# Substitutions in a nanobody against a bacterial DUF5615 domain-containing protein

The target, a bacterial DUF5615 domain-containing protein: MKFKLDENFGTRTQEIFRAAGHDIQTVRSQELQGCLDRNLYEVCCKEQRCLITLDLDFADVISFPPCSASGIVVIRIPRNPGFALLEQLVLQFLQLLTQMPVEKKLWIVEVGRIRIHQSEAGK

The starting nanobody, numbered sequentially like the target: EVQLVESGGGLVQPGGSLRLSCAASGGTISTGAVGWFRQAPGKEREFVAAILLINGILAYADSVKGRFTISADNSKNTAYLQMNSLKPEDTAVYYCAKFNGKDSEDWGQGTLVTVSS

A model of the two together, with the target as the first chain:
Amino acid sequence: MKFKLDENFGTRTQEIFRAAGHDIQTVRSQELQGCLDRNLYEVCCKEQRCLITLDLDFADVISFPPCSASGIVVIRIPRNPGFALLEQLVLQFLQLLTQMPVEKKLWIVEVGRIRIHQSEAGK
Amino acid sequence: EVQLVESGGGLVQPGGSLRLSCAASGGTISTGAVGWFRQAPGKEREFVAAILLINGILAYADSVKGRFTISADNSKNTAYLQMNSLKPEDTAVYYCAKFNGKDSEDWGQGTLVTVSS
């Protein structure tokens, strides 16, 4: 699947996605660091990439409709993130993705559960 | 092919609780994922909850956050949906589904849940 990873996802996390067979790009490699959230969302829509981010602003489905994108995934980590916890949550996301689609949905990945928002399709 | 039979639906008052069961036969639920979906009259079927059976990863729709709990008992080949603090908006036919990757899914017949005073 095609993903866009925000600046918070380092090399080891990127390798986890690639080892699972996914096509990833990062905001770092495209010089999008520090751009407005609207611009990043629009790039993901144009490139048909699911956005992977730590920024909860993207969970606003009115501002950033997942149905117009290939999906949005927000990973929620505590204020003092250990690298191991981020990798664990990424693995949890990828494991559920093997069974259920993320396309056009908002997934919020938390410790202990994944929350899924689906807007009604075909308005 | 796994056959799924839902049970436990019925009429319940707002604020009440109900436990749905999804008994599987003709195959095991111990692999892949089991999910619950619901469809209210005139609406599209929507996701409610899922459990990934090999490691217990849980997923929930935002609309049921904190009120519903999915679980599974592999020894009974059965999945469950515990529904608490029920609201009239939860009125729907509830379907169980077994997913064996994105290419294969089995569905139950559905069980009606009505939340009304």

All structures and outcomes here are computed predictions, and none has been tested experimentally.

## Step 1: Tyr57, Met59 and Asn101

In this binder, tyrosine in place of Ile57, methionine in place of Ala59 and asparagine in place of Gly101 are predicted to reduce binding sharply. In the starting CDR2 loop, Ile57 rests against target Gln92 and Gln95, and Ala59 against target Ile114 and Ile116. In CDR3, the Gly101 backbone hydrogen-bonds to target Gln99. All three replacements are larger, so crowding is plausible, but the variant has no reliable pose to inspect. The starting design remains the parent sequence, on which the next step builds.

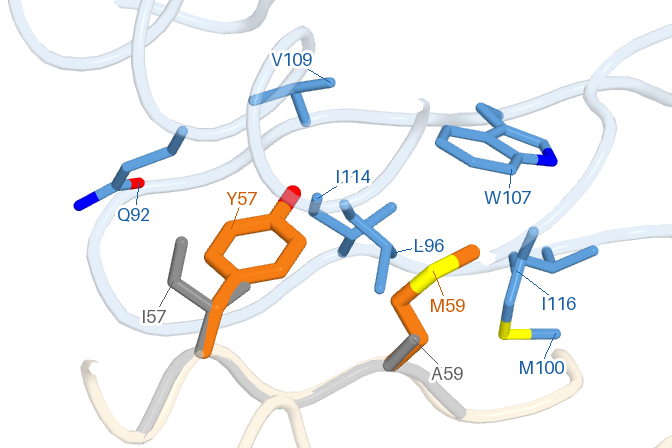
Binder Met59 and Tyr57 overlaid near target Gln92, Leu96, Ile114 and Ile116, with old side chains gray, new ones orange and target residues blue. Here and below, any dashes link polar atoms that lie close in one sampled model; a bond that most other predictions lack is treated as absent in the text.

## Step 2: Tyr52, Leu59 and Thr100

The variant with tyrosine in place of Leu52, leucine in place of Ala59 and threonine in place of Asn100 is set against the parent sequence, and its predicted binding is far inferior. Binder Leu52, in CDR2, lies against target Gln95 and Gln99, while CDR3's Asn100 only grazes Gln99. No dependable complex emerges. Extra bulk at 52 or 59 may be responsible, and the variant is dropped.

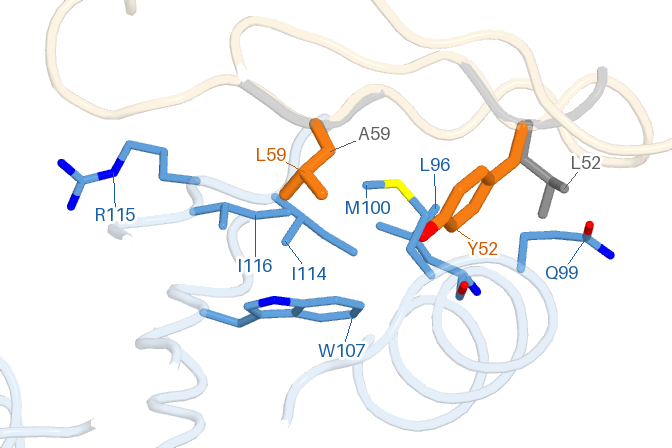
Binder Tyr52 and Leu59 overlaid near target Leu96, Gln99, Ile114 and Ile116.

## Step 3: Tyr32, Ala55 and Phe58

Incorporating tyrosine in place of Gly32, alanine in place of Asn55 and phenylalanine in place of Leu58 is expected to reduce affinity greatly. Gly32, in CDR1, sits at the fringe of target Gln99. In CDR2, Asn55 hydrogen-bonds to target Gln95, which an alanine side chain cannot do, and Leu58 pairs its backbone with target Ile114. The variant's placement is too uncertain to separate these effects, and none of the three is kept.

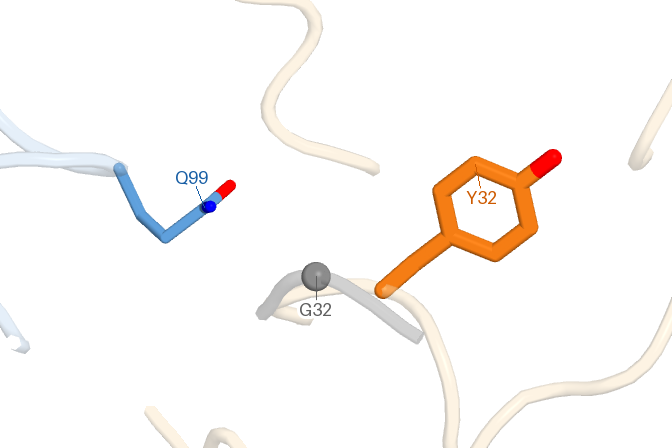
Binder Tyr32 overlaid beside target Gln99.

## Step 4: Ser57, Asp58 and Lys101

With serine in place of Ile57, aspartate in place of Leu58 and lysine in place of Gly101, the binder is modelled to engage the target much less strongly than the parent sequence does. Serine offers little surface to cover target Gln92 and Gln95, aspartate tends to disfavor strand pairing, and lysine needs room near target Gln99. These remain possibilities, since no credible pose is found. The parent sequence stands.

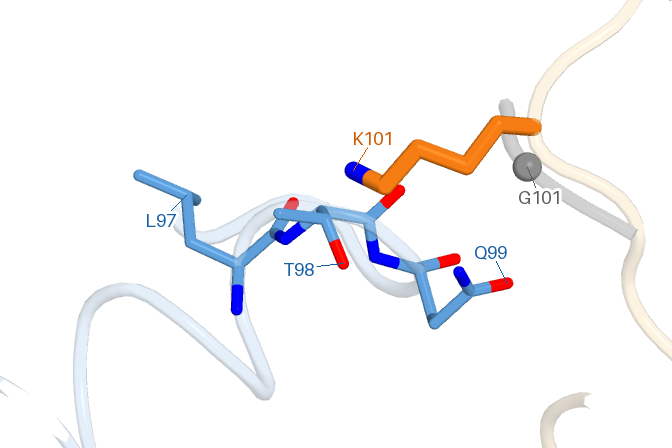
Binder Lys101 overlaid near target Leu97, Thr98 and Gln99.

## Step 5: Ile52, Ser54 and Ile99

When it comes to isoleucine in place of Leu52, serine in place of Ile54 and isoleucine in place of Phe99, predicted binding gets better. Binder residue 52 shifts from target Gln95 to Leu96, a natural partner for an aliphatic side chain, while keeping Gln99. Residue 54 has no lasting contact in either form, and CDR3's Ile99 brushes target Met100 as well as Gln99. Elsewhere, framework Tyr60 gains packing against target Arg113, and binder Ala59 loses Ile116. The credit cannot be divided, and all three substitutions enter the parent sequence.

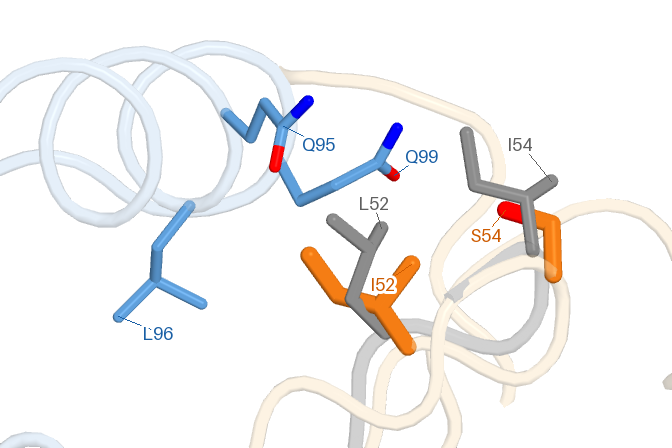
Binder Ile52 and Ser54 with target Gln95, Leu96 and Gln99.

## Step 6: Gln105

Glutamine in place of Glu105 makes predicted binding stronger. This CDR3 position holds no persistent contact before or after, although binder Ile52 now also leans on target Gln95. Removing a negative charge might alter the loop's shape or the binder's electrostatics, but the contacts do not establish a cause. Gln105 is carried forward.

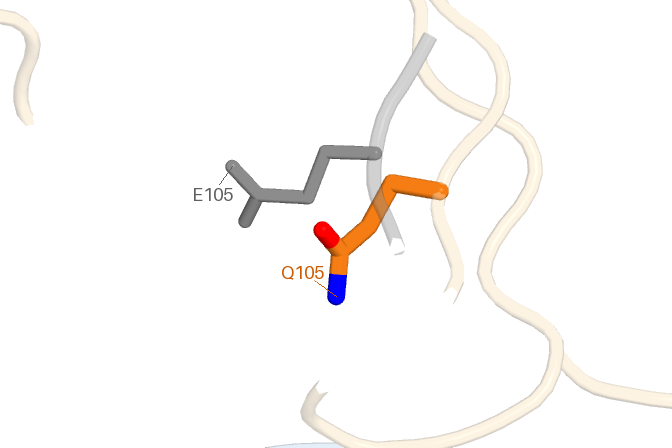
Binder Gln105, with no target residue near enough to draw.

## Step 7: Val53, Val57 and Tyr102

In this binder, valine in place of Leu53, valine in place of Ile57 and tyrosine in place of Lys102 reduce predicted binding severely. The whole pose changes. CDR3's Lys102 normally lies against target Leu97 and Met100 and hydrogen-bonds to the backbones of Leu97 and Thr98. Tyr102 instead meets target Arg76, Pro78 and Arg79, and pairs its backbone with Arg79. Val57 moves to target Gln88, while CDR2 position 53 stays out of steady contact. Lys102 may therefore help anchor the original pose. The variant is discarded.

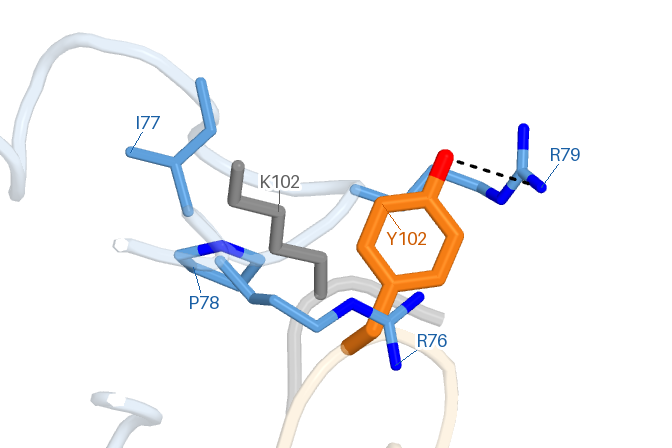
Binder Tyr102 with target Arg76, Ile77, Pro78 and Arg79, the earlier binder overlaid.

## Step 8: Ala101

Set against the parent sequence, the variant with alanine in place of Gly101 is far inferior in computed binding. The backbone hydrogen bond to target Gln99 gives way to faint contact with Thr98 and Gln99. The neighbors move too: binder Ile99 trades target Gln99 for Met100, and Lys102 loses its packing against Leu97 and Met100. One added methyl group seems to disturb the loop, perhaps because it needs glycine's small size or backbone freedom. Gly101 stays.

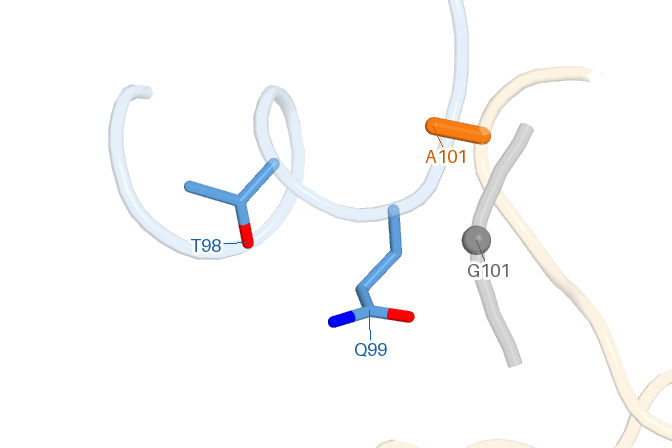
Binder Ala101 with target Thr98 and Gln99, the earlier binder overlaid.

## Step 9: Leu57, Glu99 and Asn102

Incorporating leucine in place of Ile57, glutamate in place of Ile99 and asparagine in place of Lys102 is predicted to cut affinity steeply. Glutamate puts a charge where binder Ile99 packs against target Gln99, and asparagine lacks the long chain that lysine lays across Leu97 and Met100. Leucine is a milder change beside target Gln92 and Gln95. With no trustworthy pose, no single culprit can be named, and the parent sequence is retained.

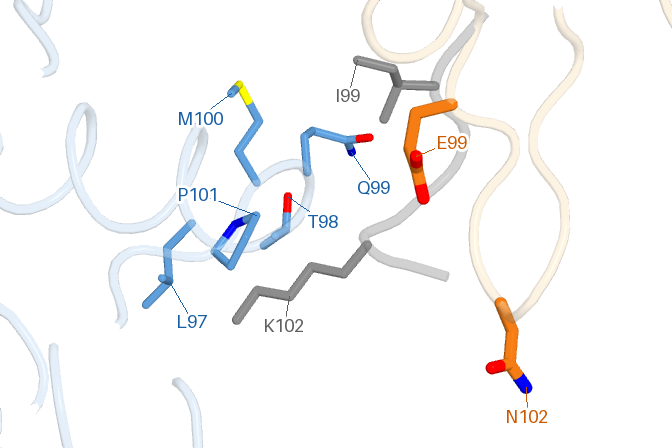
Binder Asn102 and Glu99 overlaid near target Leu97, Gln99, Met100 and Pro101.

## Step 10: Met59

The variant with methionine in place of Ala59 is predicted to engage the target far less strongly than the parent sequence. Binder Ala59 by now nestles against target Leu96, between backbone-pairing Leu58 and Tyr60. Methionine alone leaves the binder without a convincing pose. Although hydrophobic like its surroundings, it is probably too large, which could also account for steps 1 and 2. Alanine remains.

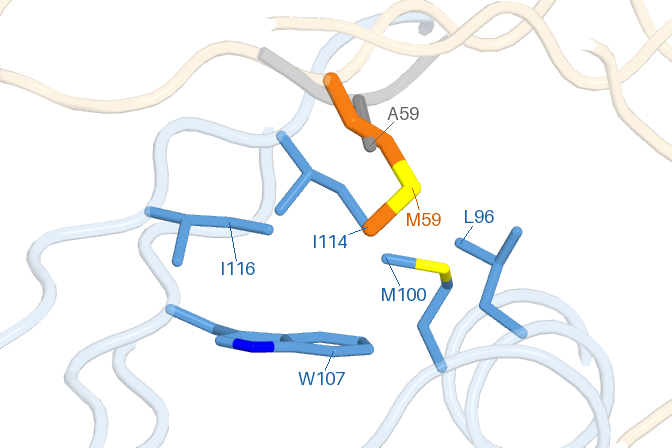
Binder Met59 with target Leu96, Met100, Trp107, Ile114 and Ile116.

## Step 11: Met57, Asp59 and Phe99

With methionine in place of Ile57, aspartate in place of Ala59 and phenylalanine in place of Ile99, predicted binding gets much worse. The complex is too uncertain to show what becomes of the packing against target Gln92, Gln95, Leu96 and Gln99. Binder Phe99 was tolerated at the start, so Asp59 is a likelier suspect, adding both size and charge beside Leu96, though Met57 may contribute. The set is rejected.

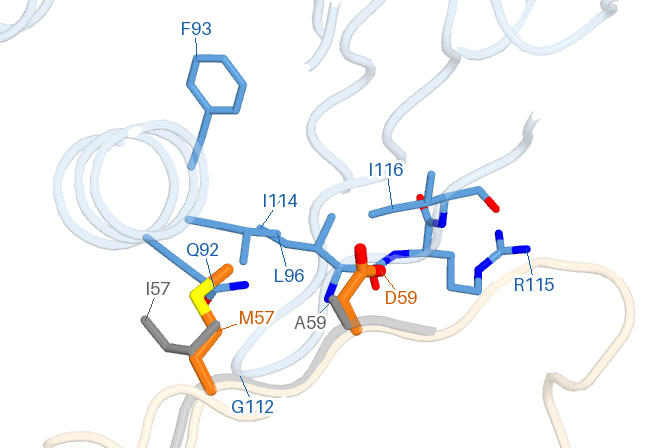
Binder Asp59 and Met57 overlaid near target Gln92, Leu96, Ile114 and Ile116.

## Step 12: Tyr100

Tyrosine in place of Asn100 makes no appreciable difference to predicted binding. Both binder residues merely skim target Gln99, so the ring apparently finds room but little to grip. Binder Gly101 loses its hydrogen bond to Gln99 at no evident cost, suggesting that this bond alone does not explain step 8. The parent sequence keeps Asn100.

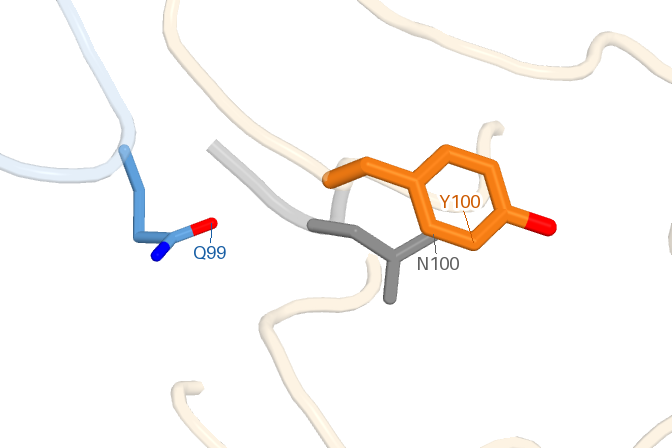
Binder Tyr100 beside target Gln99.

## Step 13: Ser56, Val57 and Val101

In this binder, serine in place of Gly56, valine in place of Ile57 and valine in place of Gly101 are expected to reduce binding drastically. CDR2's Gly56 lightly touches target Gly112, and Val57 would offer less surface to Gln92 and Gln95. No firm pose results. Since even alanine is poorly tolerated at binder position 101, branched valine there could suffice to explain the loss. Nothing is carried forward.

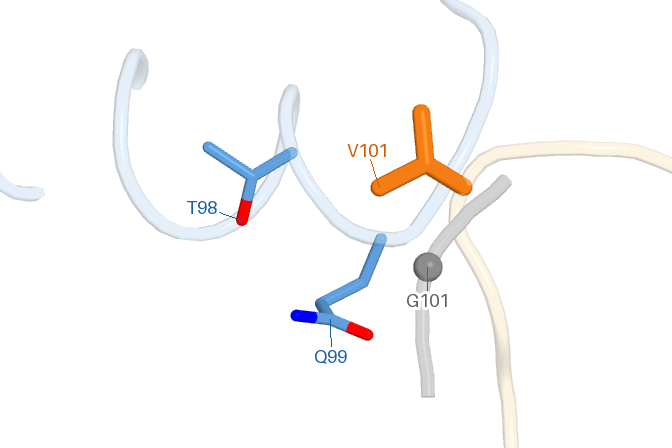
Binder Val101 overlaid near target Thr98 and Gln99.

## Step 14: Leu57

Compared with the parent sequence, the variant with leucine in place of Ile57 proves superior in predicted binding. The binder side chain keeps target Gln92 and exchanges Gln95 for Gly112. Leucine is the same size as isoleucine but branches farther from the backbone, which may suit the space beside that glycine. It joins the parent sequence, and its success suggests that the trouble in step 9 lies with the accompanying substitutions.

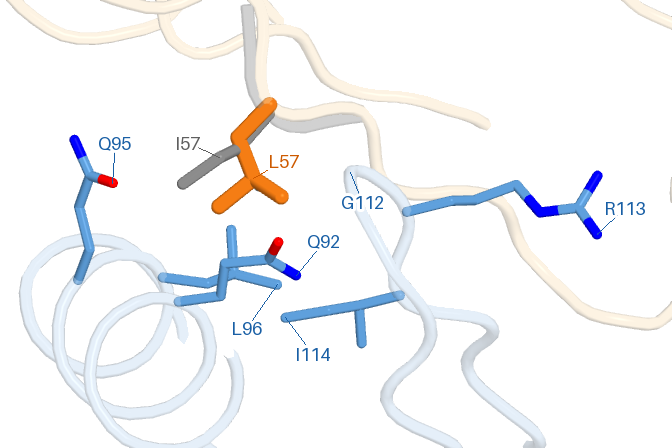
Binder Leu57 with target Gln92, Gln95, Gly112 and Ile114.

## Step 15: Ser55, Tyr103 and Asp104

Incorporating serine in place of Asn55, tyrosine in place of Asp103 and aspartate in place of Ser104 is predicted to boost affinity. Binder Ser55 preserves the hydrogen bond to target Gln95 with a shorter side chain. In CDR3, position 103 goes from no steady contact to a glancing one with target Pro101, and 104 still has none. Binder Gly101 again loses its bond to Gln99. These modest changes do not clearly explain the gain, and all three substitutions are adopted.

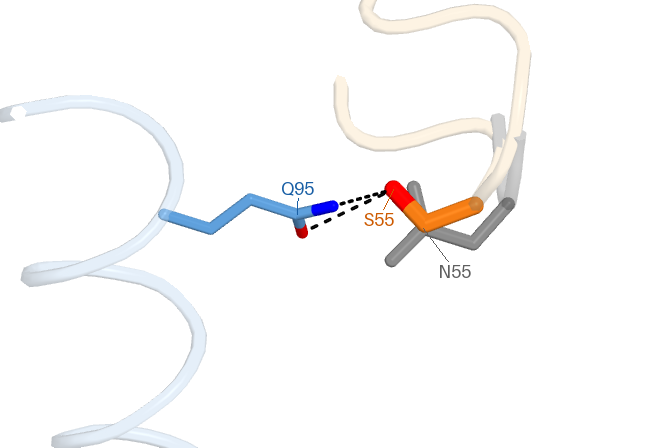
Binder Ser55 beside target Gln95.

## Step 16: Phe102

With phenylalanine in place of Lys102, the binder is computed to engage the target far less strongly than the parent sequence does. Lysine here stretches across target Leu97, Met100 and Pro101, yet the hydrophobic ring yields no reliable pose. The site seems to prefer a long, flexible chain with a charged tip, consistent with the tyrosine and asparagine variants. Lys102 is retained.

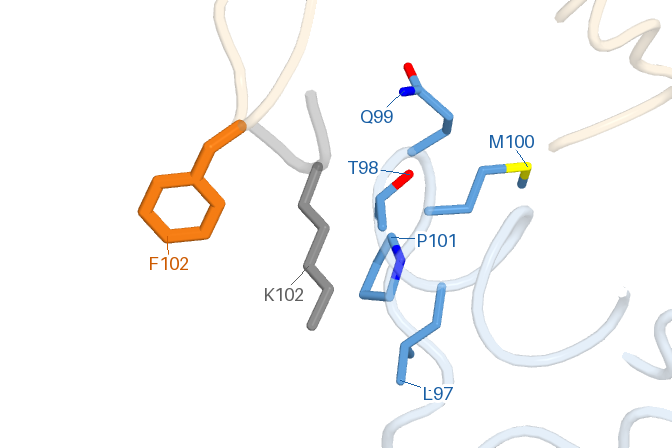
Binder Phe102 overlaid near target Leu97, Met100 and Pro101.

## Step 17: Phe53, Asn55 and Val57

As for phenylalanine in place of Leu53, asparagine in place of Ser55 and valine in place of Leu57, predicted binding gets worse. Binder Leu57 by now reaches target Gln92, Gly112 and Ile114, and the shorter valine gives up Gly112. Asn55 only brushes target Gln92 and Gln95, and Phe53 finds no stable partner. Binder Ser54 picks up a hydrogen bond to Gln95 and Ile52 gains packing on Gln99, apparently without making up the difference. The parent sequence is unchanged.

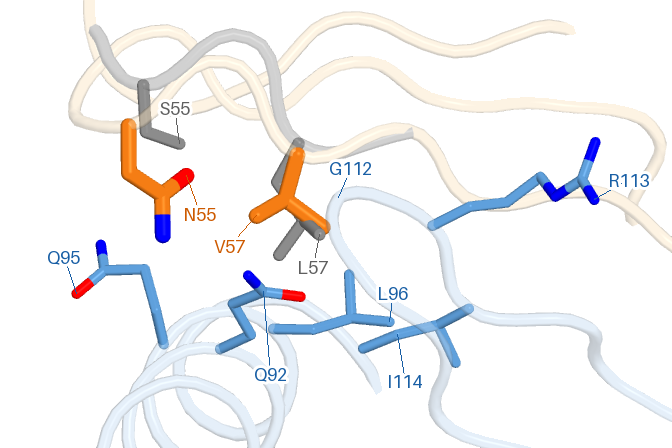
Binder Val57 and Asn55 with target Gln92, Gln95, Gly112 and Ile114.

## Step 18: Val55

Valine in place of Ser55 makes predicted binding weaker. Valine packs against target Gln95 but has no hydroxyl to hydrogen-bond with it. Binder Leu57 gains contact with target Leu96 and Gly101 recovers its bond to Gln99, yet the net loss suggests that Gln95 prefers a polar partner at 55. Serine stays.

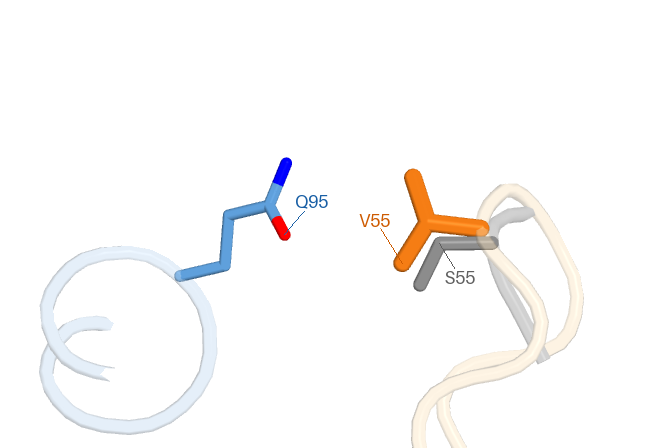
Binder Val55 beside target Gln95.

## What this target wants from a binder

The best design comes from step 15 and carries Ile52, Ser54, Ser55, Leu57, Ile99, Tyr103, Asp104 and Gln105. Its interface is modelled with confidence, and its predicted binding is far better than the starting design's.

Its sequence is: EVQLVESGGGLVQPGGSLRLSCAASGGTISTGAVGWFRQAPGKEREFVAAIILSSGLLAYADSVKGRFTISADNSKNTAYLQMNSLKPEDTAVYYCAKINGKYDQDWGQGTLVTVSS

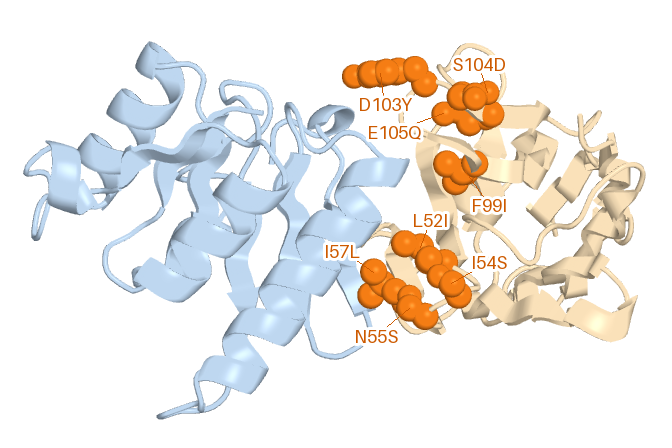
The final complex, with the target pale blue, the binder pale orange and the substituted side chains as orange spheres.

The predictions favor a binder that runs along the target's strand while covering the nearby helix. The backbones of binder Leu58, Tyr60 and Asp62 hydrogen-bond to target Gly112, Ile114 and Ile116, and Asp62 forms a salt bridge with Arg115. Framework Phe47 covers target Met100 and Ile116, and CDR1's Ala33 meets Gln99. None of these positions is varied alone, so their importance is inferred from structure.

Along the helix, the predictions favor aliphatic side chains of well-matched size: binder Ile52 against Gln95 and Leu96, Leu57 between Gln92 and the strand, and small Ala59 against Leu96. Position 55 does best with a small hydrogen-bonding partner for Gln95. In CDR3, where Ile99 rests on target Gln99, they favor glycine at 101, lysine at 102 across Leu97, Met100 and Pro101, and neutral glutamine over glutamate at 105.

The changes to avoid, by these predictions, are added bulk at binder position 59, even a small side chain at 101, an aromatic ring at 102 and a purely hydrophobic residue at 55.